Side-chain replacements in a minibinder against a bacterial reductase

The target was a bacterial 3-oxoacyl-[acyl-carrier-protein] reductase.

Target sequence: MQNAGNIIHTRFDTATSELLDNQYNIHFKGPYLLTVALLPLICDGGRILNITSAATRFYLPDHGPYSAMKGATEVISLYMAKELGERRITVNAVAPGAIASDFGGGLVRDNSEVNKSLAEITPLGRVGQPDDIGAAVAALLSDNMHWVNGQRIEVTGGQSL

Starting minibinder: MSILIKPKPIRHRDKEDGPRVYAFKISEVDDDGKVTSTLGVISVELSAKVDEEDIKEAIRFVARRMRPVKKKDPGDPNFDIVWDV

Backbone model:
Amino acid sequence: MQNAGNIIHTRFDTATSELLDNQYNIHFKGPYLLTVALLPLICDGGRILNITSAATRFYLPDHGPYSAMKGATEVISLYMAKELGERRITVNAVAPGAIASDFGGGLVRDNSEVNKSLAEITPLGRVGQPDDIGAAVAALLSDNMHWVNGQRIEVTGGQSL
Amino acid sequence: MSILIKPKPIRHRDKEDGPRVYAFKISEVDDDGKVTSTLGVISVELSAKVDEEDIKEAIRFVARRMRPVKKKDPGDPNFDIVWDV
């Protein structure tokens, strides 16, 4: 399915203005405005983790506009980290790889050939599960991670190395 | 298409004044309100003083600003792009 949920699949030169607006609003503007709205509620000395994508590092067919917006979120995370330093708030990006979840209409979860091919390019020998990401997020939000700031951390099992 | 923003506490509150960790799940939903895709997650540590109404107001702030132009139907000069929040 080419338009599996929140990703409208397209080649770079066939993307429409409407597709670009859609990807911008969903993957960049929404998360940006949510962070701004939450800022008064975040404790000083707290932590922000933005979920981006491993597709900002490598080519994934038909994912250009999506990956560009996730890349923009990775960039703005650096600006957030700099500007929130006076409140001792850290900002990092977590970049998941292929996950057996509802994302993309469940393609990785439900299509055994896609699942197998992604597992084969993943050094740890399988696609990720939602719990793999959740565990990494929990660890990164712990007090022990207070000096990790402005970083992009892939949680991919080593996919596409 | 409609967008759902759902706050999910990651762990139970250990102390009355301790910070709470929330993941804000951003999802696409169909016309029946069923989640069809997860768009993103933002995880933050919120002050222990924050209540549910504070969180709901933050979500309403985003919703009011995510009201896009109504999607236009091809070939219909009055068709616009519509985004729900």

All structures and binding effects described here were predicted, and none was measured.

Trial 1. After G40V, I42L, E45N and L46I, the binder showed a predicted gain in affinity over the starting design. In its third strand, Glu45 had formed a salt bridge with target Arg47 but lay near the like-charged Asp143. Neutral Asn45 gave up both, instead hydrogen-bonding to the backbones of Arg47 and Leu141. Relief of repulsion may have helped, although the replacements were not separated. This variant became the template, the best design so far, on which further replacements were made.

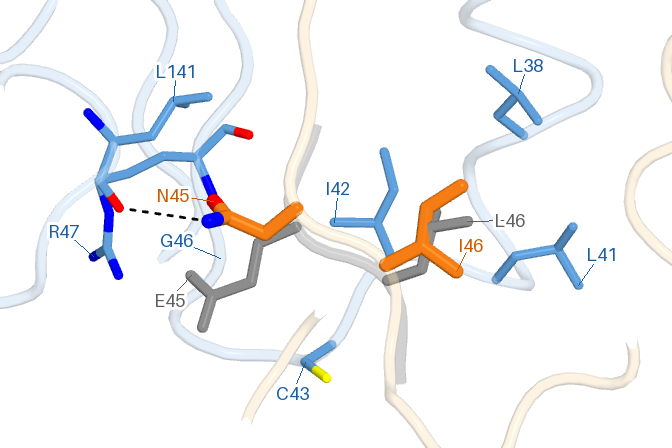
E45N and L46I near target Leu41, Arg47 and Leu141, with old side chains gray, new ones orange and target residues blue. The close-ups each come from a single predicted structure, whose polar contacts are dashed; the discussion ignores those that don't recur across predictions.

Trial 2. After S47I and V50M, the binder was expected to bind far more loosely than the template, and no reliable complex emerged. In the template, both loop residues met target Leu41, Ser47 through a backbone hydrogen bond and Val50 through packing. Larger side chains may have crowded this loop.

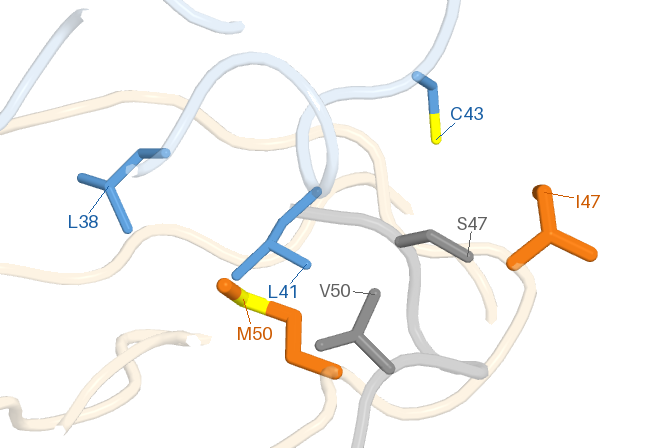
S47I and V50M laid onto the template's pose, near target Leu38, Leu41 and Cys43.

Trial 3. The variant with I26V, E28A, L39F and V69W bound about as strongly as the template in the prediction. In the third strand, Phe39 kept the contact of Leu39 with target Phe103 and added Ile26 and His27. In the second, the shorter Val26 no longer reached target Ile26. Gain and loss may have cancelled, and the template was kept.

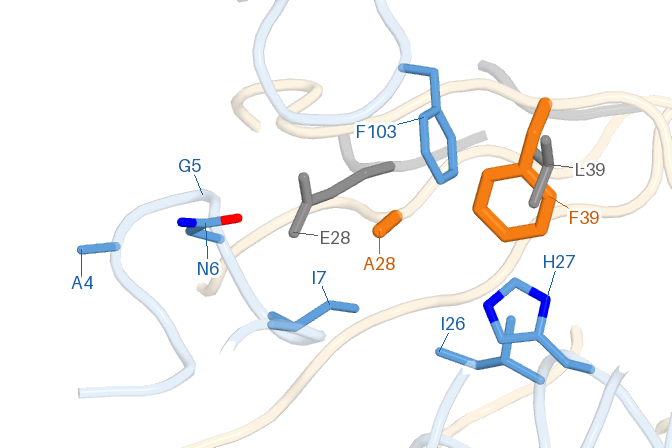
L39F and E28A near target Asn6, Ile26, His27 and Phe103.

Trial 4. S43I and K70N brought a computed gain in affinity over the template. Ser43, in the third strand, had offered only a backbone hydrogen bond to target Leu49. Ile43 kept it and added nonpolar packing against Ile51 and Val137. That was the likelier source of the gain, since binder position 70 made no lasting contact before or after. Both replacements were carried forward.

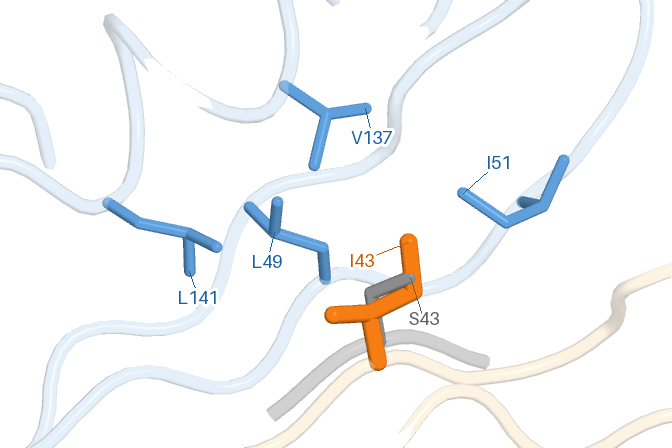
S43I near target Leu49, Ile51 and Val137.

Trial 5. With S37L, I43W, V50M and V62Y, the binder was predicted to bind much more loosely. Trp43 still touched target Ile51 and Val137 but lost the backbone bond to Leu49. The binder shifted, and its Leu39 parted from target Phe103. The bulky indole may have disturbed the strand pairing, although Leu37, Met50 and the helical Tyr62 also added bulk.

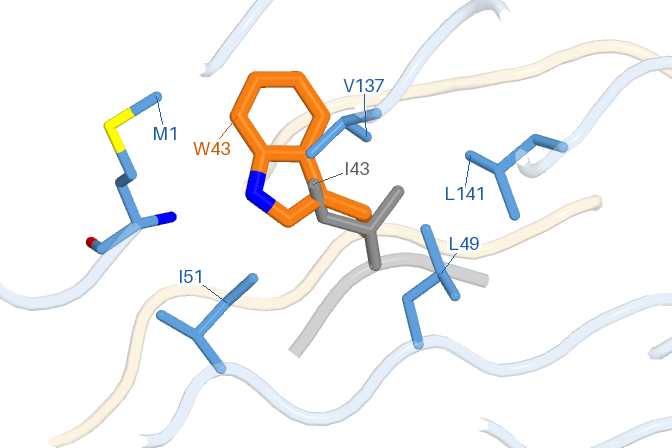
I43W near target Met1, Leu49, Ile51 and Val137.

Trial 6. The F24Y, L42V, V44A and V62Q variant bound far less strongly in the prediction, with no dependable pose. Binder Phe24, Leu42 and Val62 had all rested on Leu34 in a target helix, while Val44 met target Ile42 and Ile48. Making these side chains smaller or more polar probably weakened a shared hydrophobic surface.

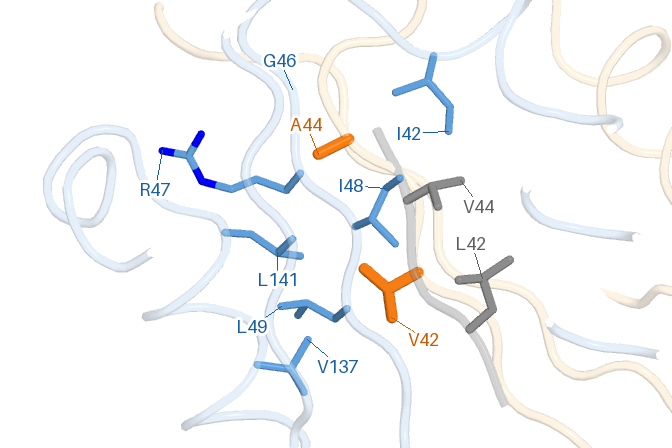
L42V and V44A laid onto the template's pose, near target Ile42, Ile48 and Leu49.

Trial 7. After M1S, E28T, I46N and V50L, the binder showed a large predicted loss in affinity and could not be placed with confidence. Met1 and Glu28 had made little contact, whereas Ile46 and Val50 had both packed against target Leu41. Polar asparagine was a plausible misfit beside that leucine, but its effect was not isolated.

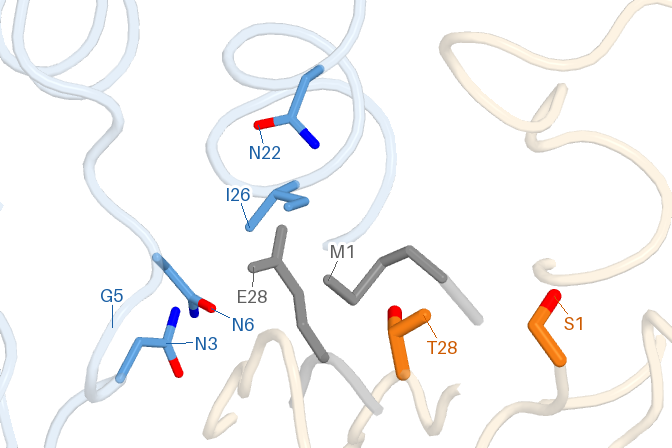
E28T and M1S near target Gly5, Asn6, Asn22 and Ile26.

Trial 8. After E28I, T36I, T38S and D54E, the binder was expected to bind more tightly. In the second strand, Ile28 packed against target Gly5 and Asn6, which Glu28 had only grazed. In the third, Ile36 reached target Ala4 and the Ser38 backbone bonded to Asn6, where neither threonine had held a contact. Binder Trp83 also gained target Asn25 and Ile26, while Glu54 largely let go of Leu41. A better hold on the target's N-terminal loop probably contributed, and this variant became the template.

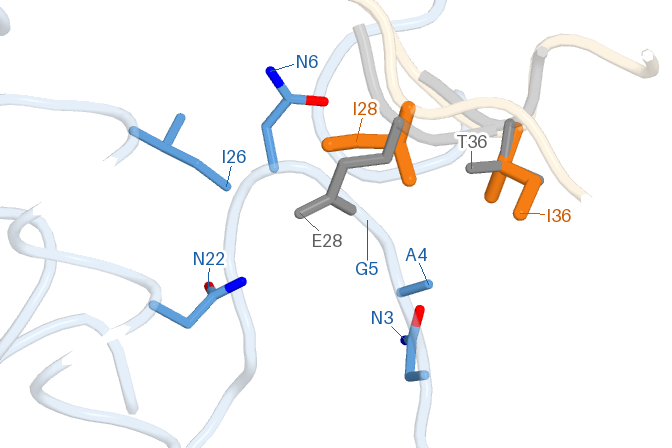
E28I and T36I near target Ala4, Gly5 and Asn6.

Trial 9. The H12F, P19R, I36M and W83S variant bound less strongly than the template in the prediction. Arg19 exchanged the packing of Pro19 on target Cys43 for a salt bridge with Asp143. Met36 only brushed target Ala4, and Ser83, in the fourth strand, lost the tryptophan's contacts with Asn25, Ile26 and Gly30. The new charge pair apparently could not make up for the lost packing.

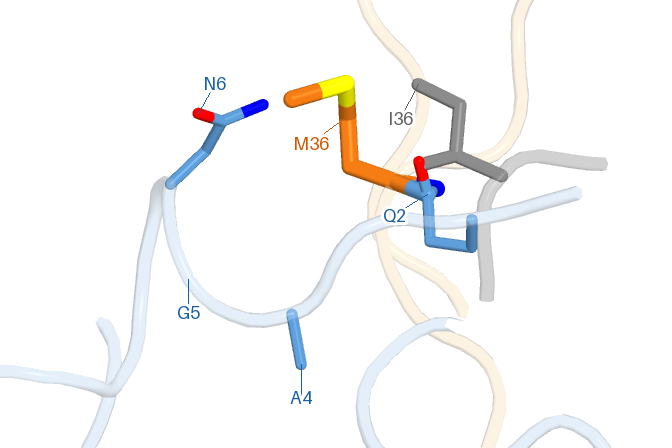
I36M near target Ala4, Gly5 and Asn6.

Trial 10. H12Y, P19R, L42V and N45A gave a computed loss in affinity. The shorter Val42 scarcely reached target Leu34 and Thr35, on which Leu42 had rested. Ala45 kept the backbone bond to target Arg47 but not the packing on Gly46 and Arg47. Tyr12 and Arg19 added hydrogen bonds, and Arg19 again paired with target Asp143, though close to the like-charged Arg47. Thinner packing along the third strand may have outweighed these additions.

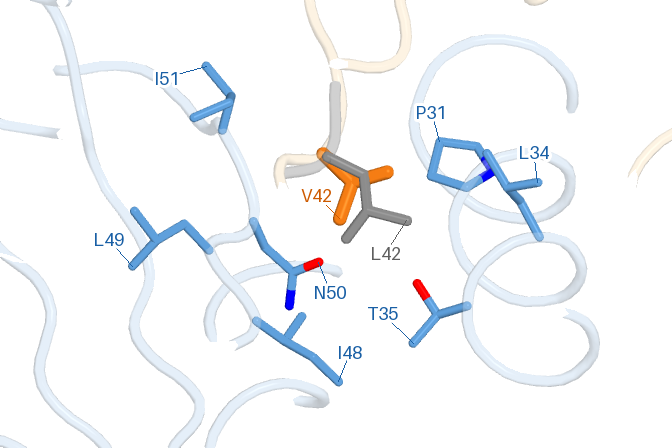
L42V near target Leu34, Thr35 and Ile48.

Trial 11. After V40E and N45D, the binder was predicted to bind more loosely. Glu40, like Val40, hardly touched target Ile51. Asp45 kept the backbone bond to target Arg47 but formed no salt bridge, and binder Ser37 lost its hydrogen bonds to Asn6. Two carboxylates without charged partners may have been costly to draw out of water.

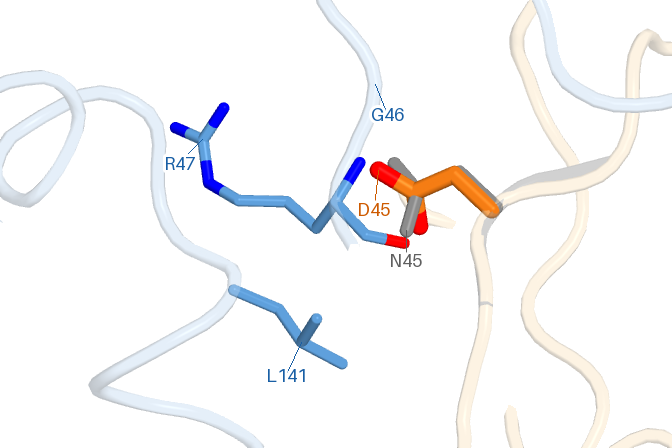
N45D near target Gly46, Arg47 and Leu141.

Trial 12. The D14N and V69D variant bound less strongly in the prediction. Neither loop position held a contact with the target before or after. Binder Trp83 lost its packing on target Asn25 and Ile26, but the contacts did not show how the replacements caused this.

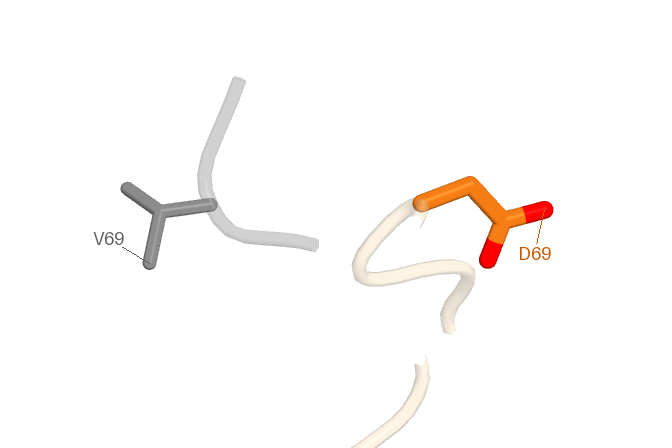
V69D, with the old binder laid onto the new pose and no target residue close enough to draw.

Trial 13. After I36M and I43V, the binder showed a predicted loss in affinity. Val43 kept the same partners as isoleucine, target Leu49, Ile51 and Val137, though with one carbon fewer. Met36 lost the packing on target Ala4, and neighboring Ser37 lost its bond to the Asn6 backbone. As in trial 9, flexible methionine seemed to hold this loop less well than branched isoleucine, but it was never tested alone.

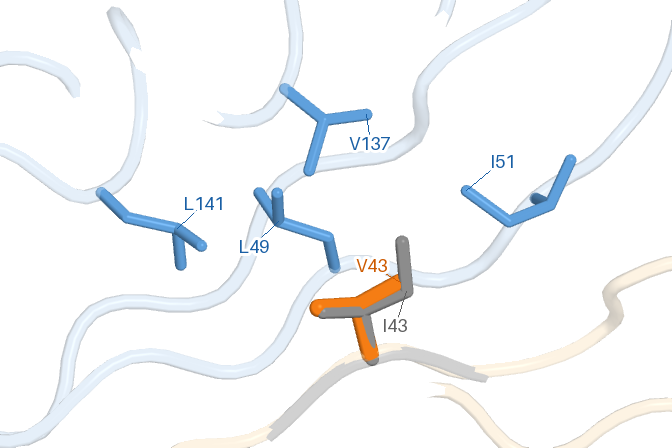
I43V near target Leu49, Ile51 and Val137.

Trial 14. With V41D and N78H, the binder was expected to bind more loosely. Asp41 preserved the valine's backbone bond to target Ile51 and its packing on Pro31, and added a hydrogen bond to His27 and a salt bridge with Lys70. However, binder Ser37 lost its bonds to target Asn6, and His78 lost the asparagine's faint loop contacts. The new polar bonds perhaps failed to repay the cost of partly burying a charge.

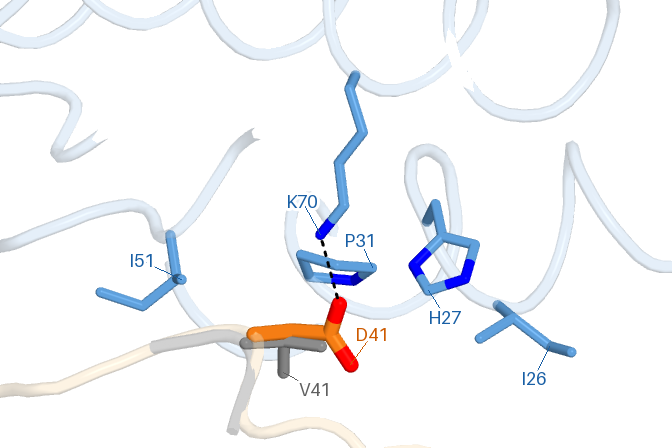
V41D near target His27, Pro31, Ile51 and Lys70.

Trial 15. The R13E, V41L, I46A and I55P variant bound far less strongly in the prediction, and its placement was uncertain. Val41 had paired with target Ile51, and Ile46 had covered target Leu41. Leucine favors strands less than valine does, alanine offers little nonpolar surface, and proline could have broken the binder's helix. Any of these might have contributed.

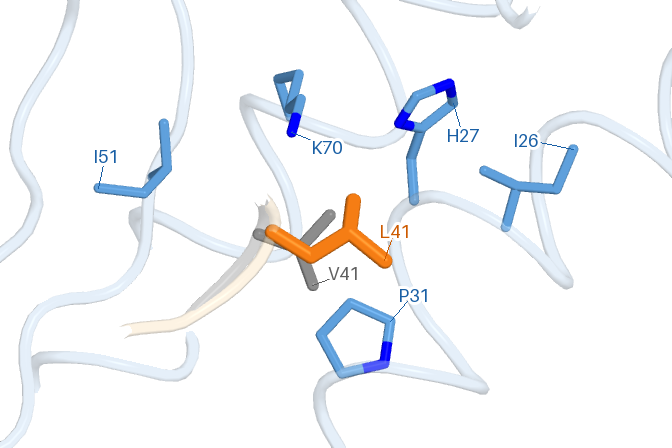
V41L near target Pro31, Ile51 and Lys70.

Trial 16. S38P, L42W, I46V and E54R produced a large computed loss in affinity, with no trustworthy pose. Proline lacks an amide hydrogen and could have disrupted the strand where Ser38 had bonded to target Asn6. Tryptophan may have overfilled the space that Leu42 occupied beside target Leu34 and Thr35, while Val46 offered less surface to Leu41.

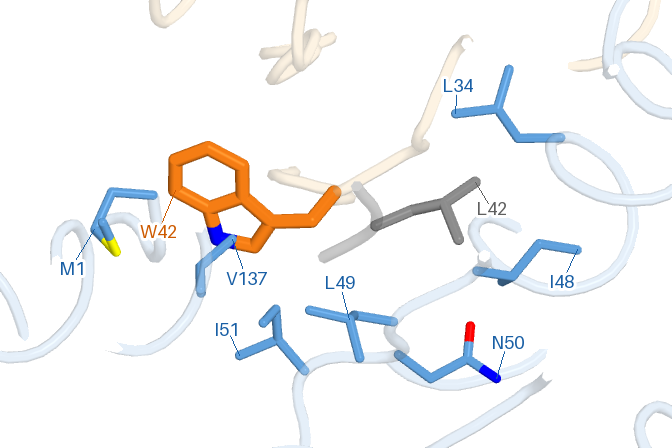
L42W near target Leu34, Ile48 and Asn50.

The best design was the trial 8 variant, which combined the replacements of trials 1, 4 and 8 and was predicted to bind far more strongly than the starting design.

Final sequence: MSILIKPKPIRHRDKEDGPRVYAFKISIVDDDGKVISSLVVLIVNISAKVDEEEIKEAIRFVARRMRPVNKKDPGDPNFDIVWDV

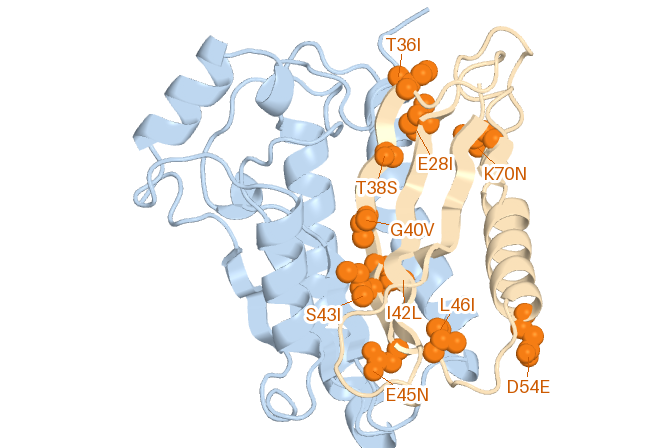
The final complex, with the target pale blue, the binder pale orange and side chains that differ from the start as orange spheres.

For this target, the predictions favored a binder strand whose positions 41, 43 and 45 paired through the backbone with target Ile51, Leu49 and Arg47. They favored medium-sized hydrophobic side chains along it: valine at 41 and 44, leucine at 42, and isoleucine at 43 and 46, with neutral asparagine at 45. Binder Phe24, Leu42 and Val62 covered target Leu34, while Ile46, Ser47 and Val50 held Leu41. Ile28, Ile36, Ser37 and Ser38 secured the target's N-terminal loop, and the broad ring of Trp83 lay against the helix bearing Asn25 and Ile26.

The predictions disfavored variants with acidic residues at 40, 41 or 45, tryptophan at 42 or 43, smaller side chains at the hydrophobic contacts, or proline within the strand or helix. Variants that gained a salt bridge did not come out ahead. Because every trial combined replacements, these preferences applied more firmly to the combinations than to any single residue.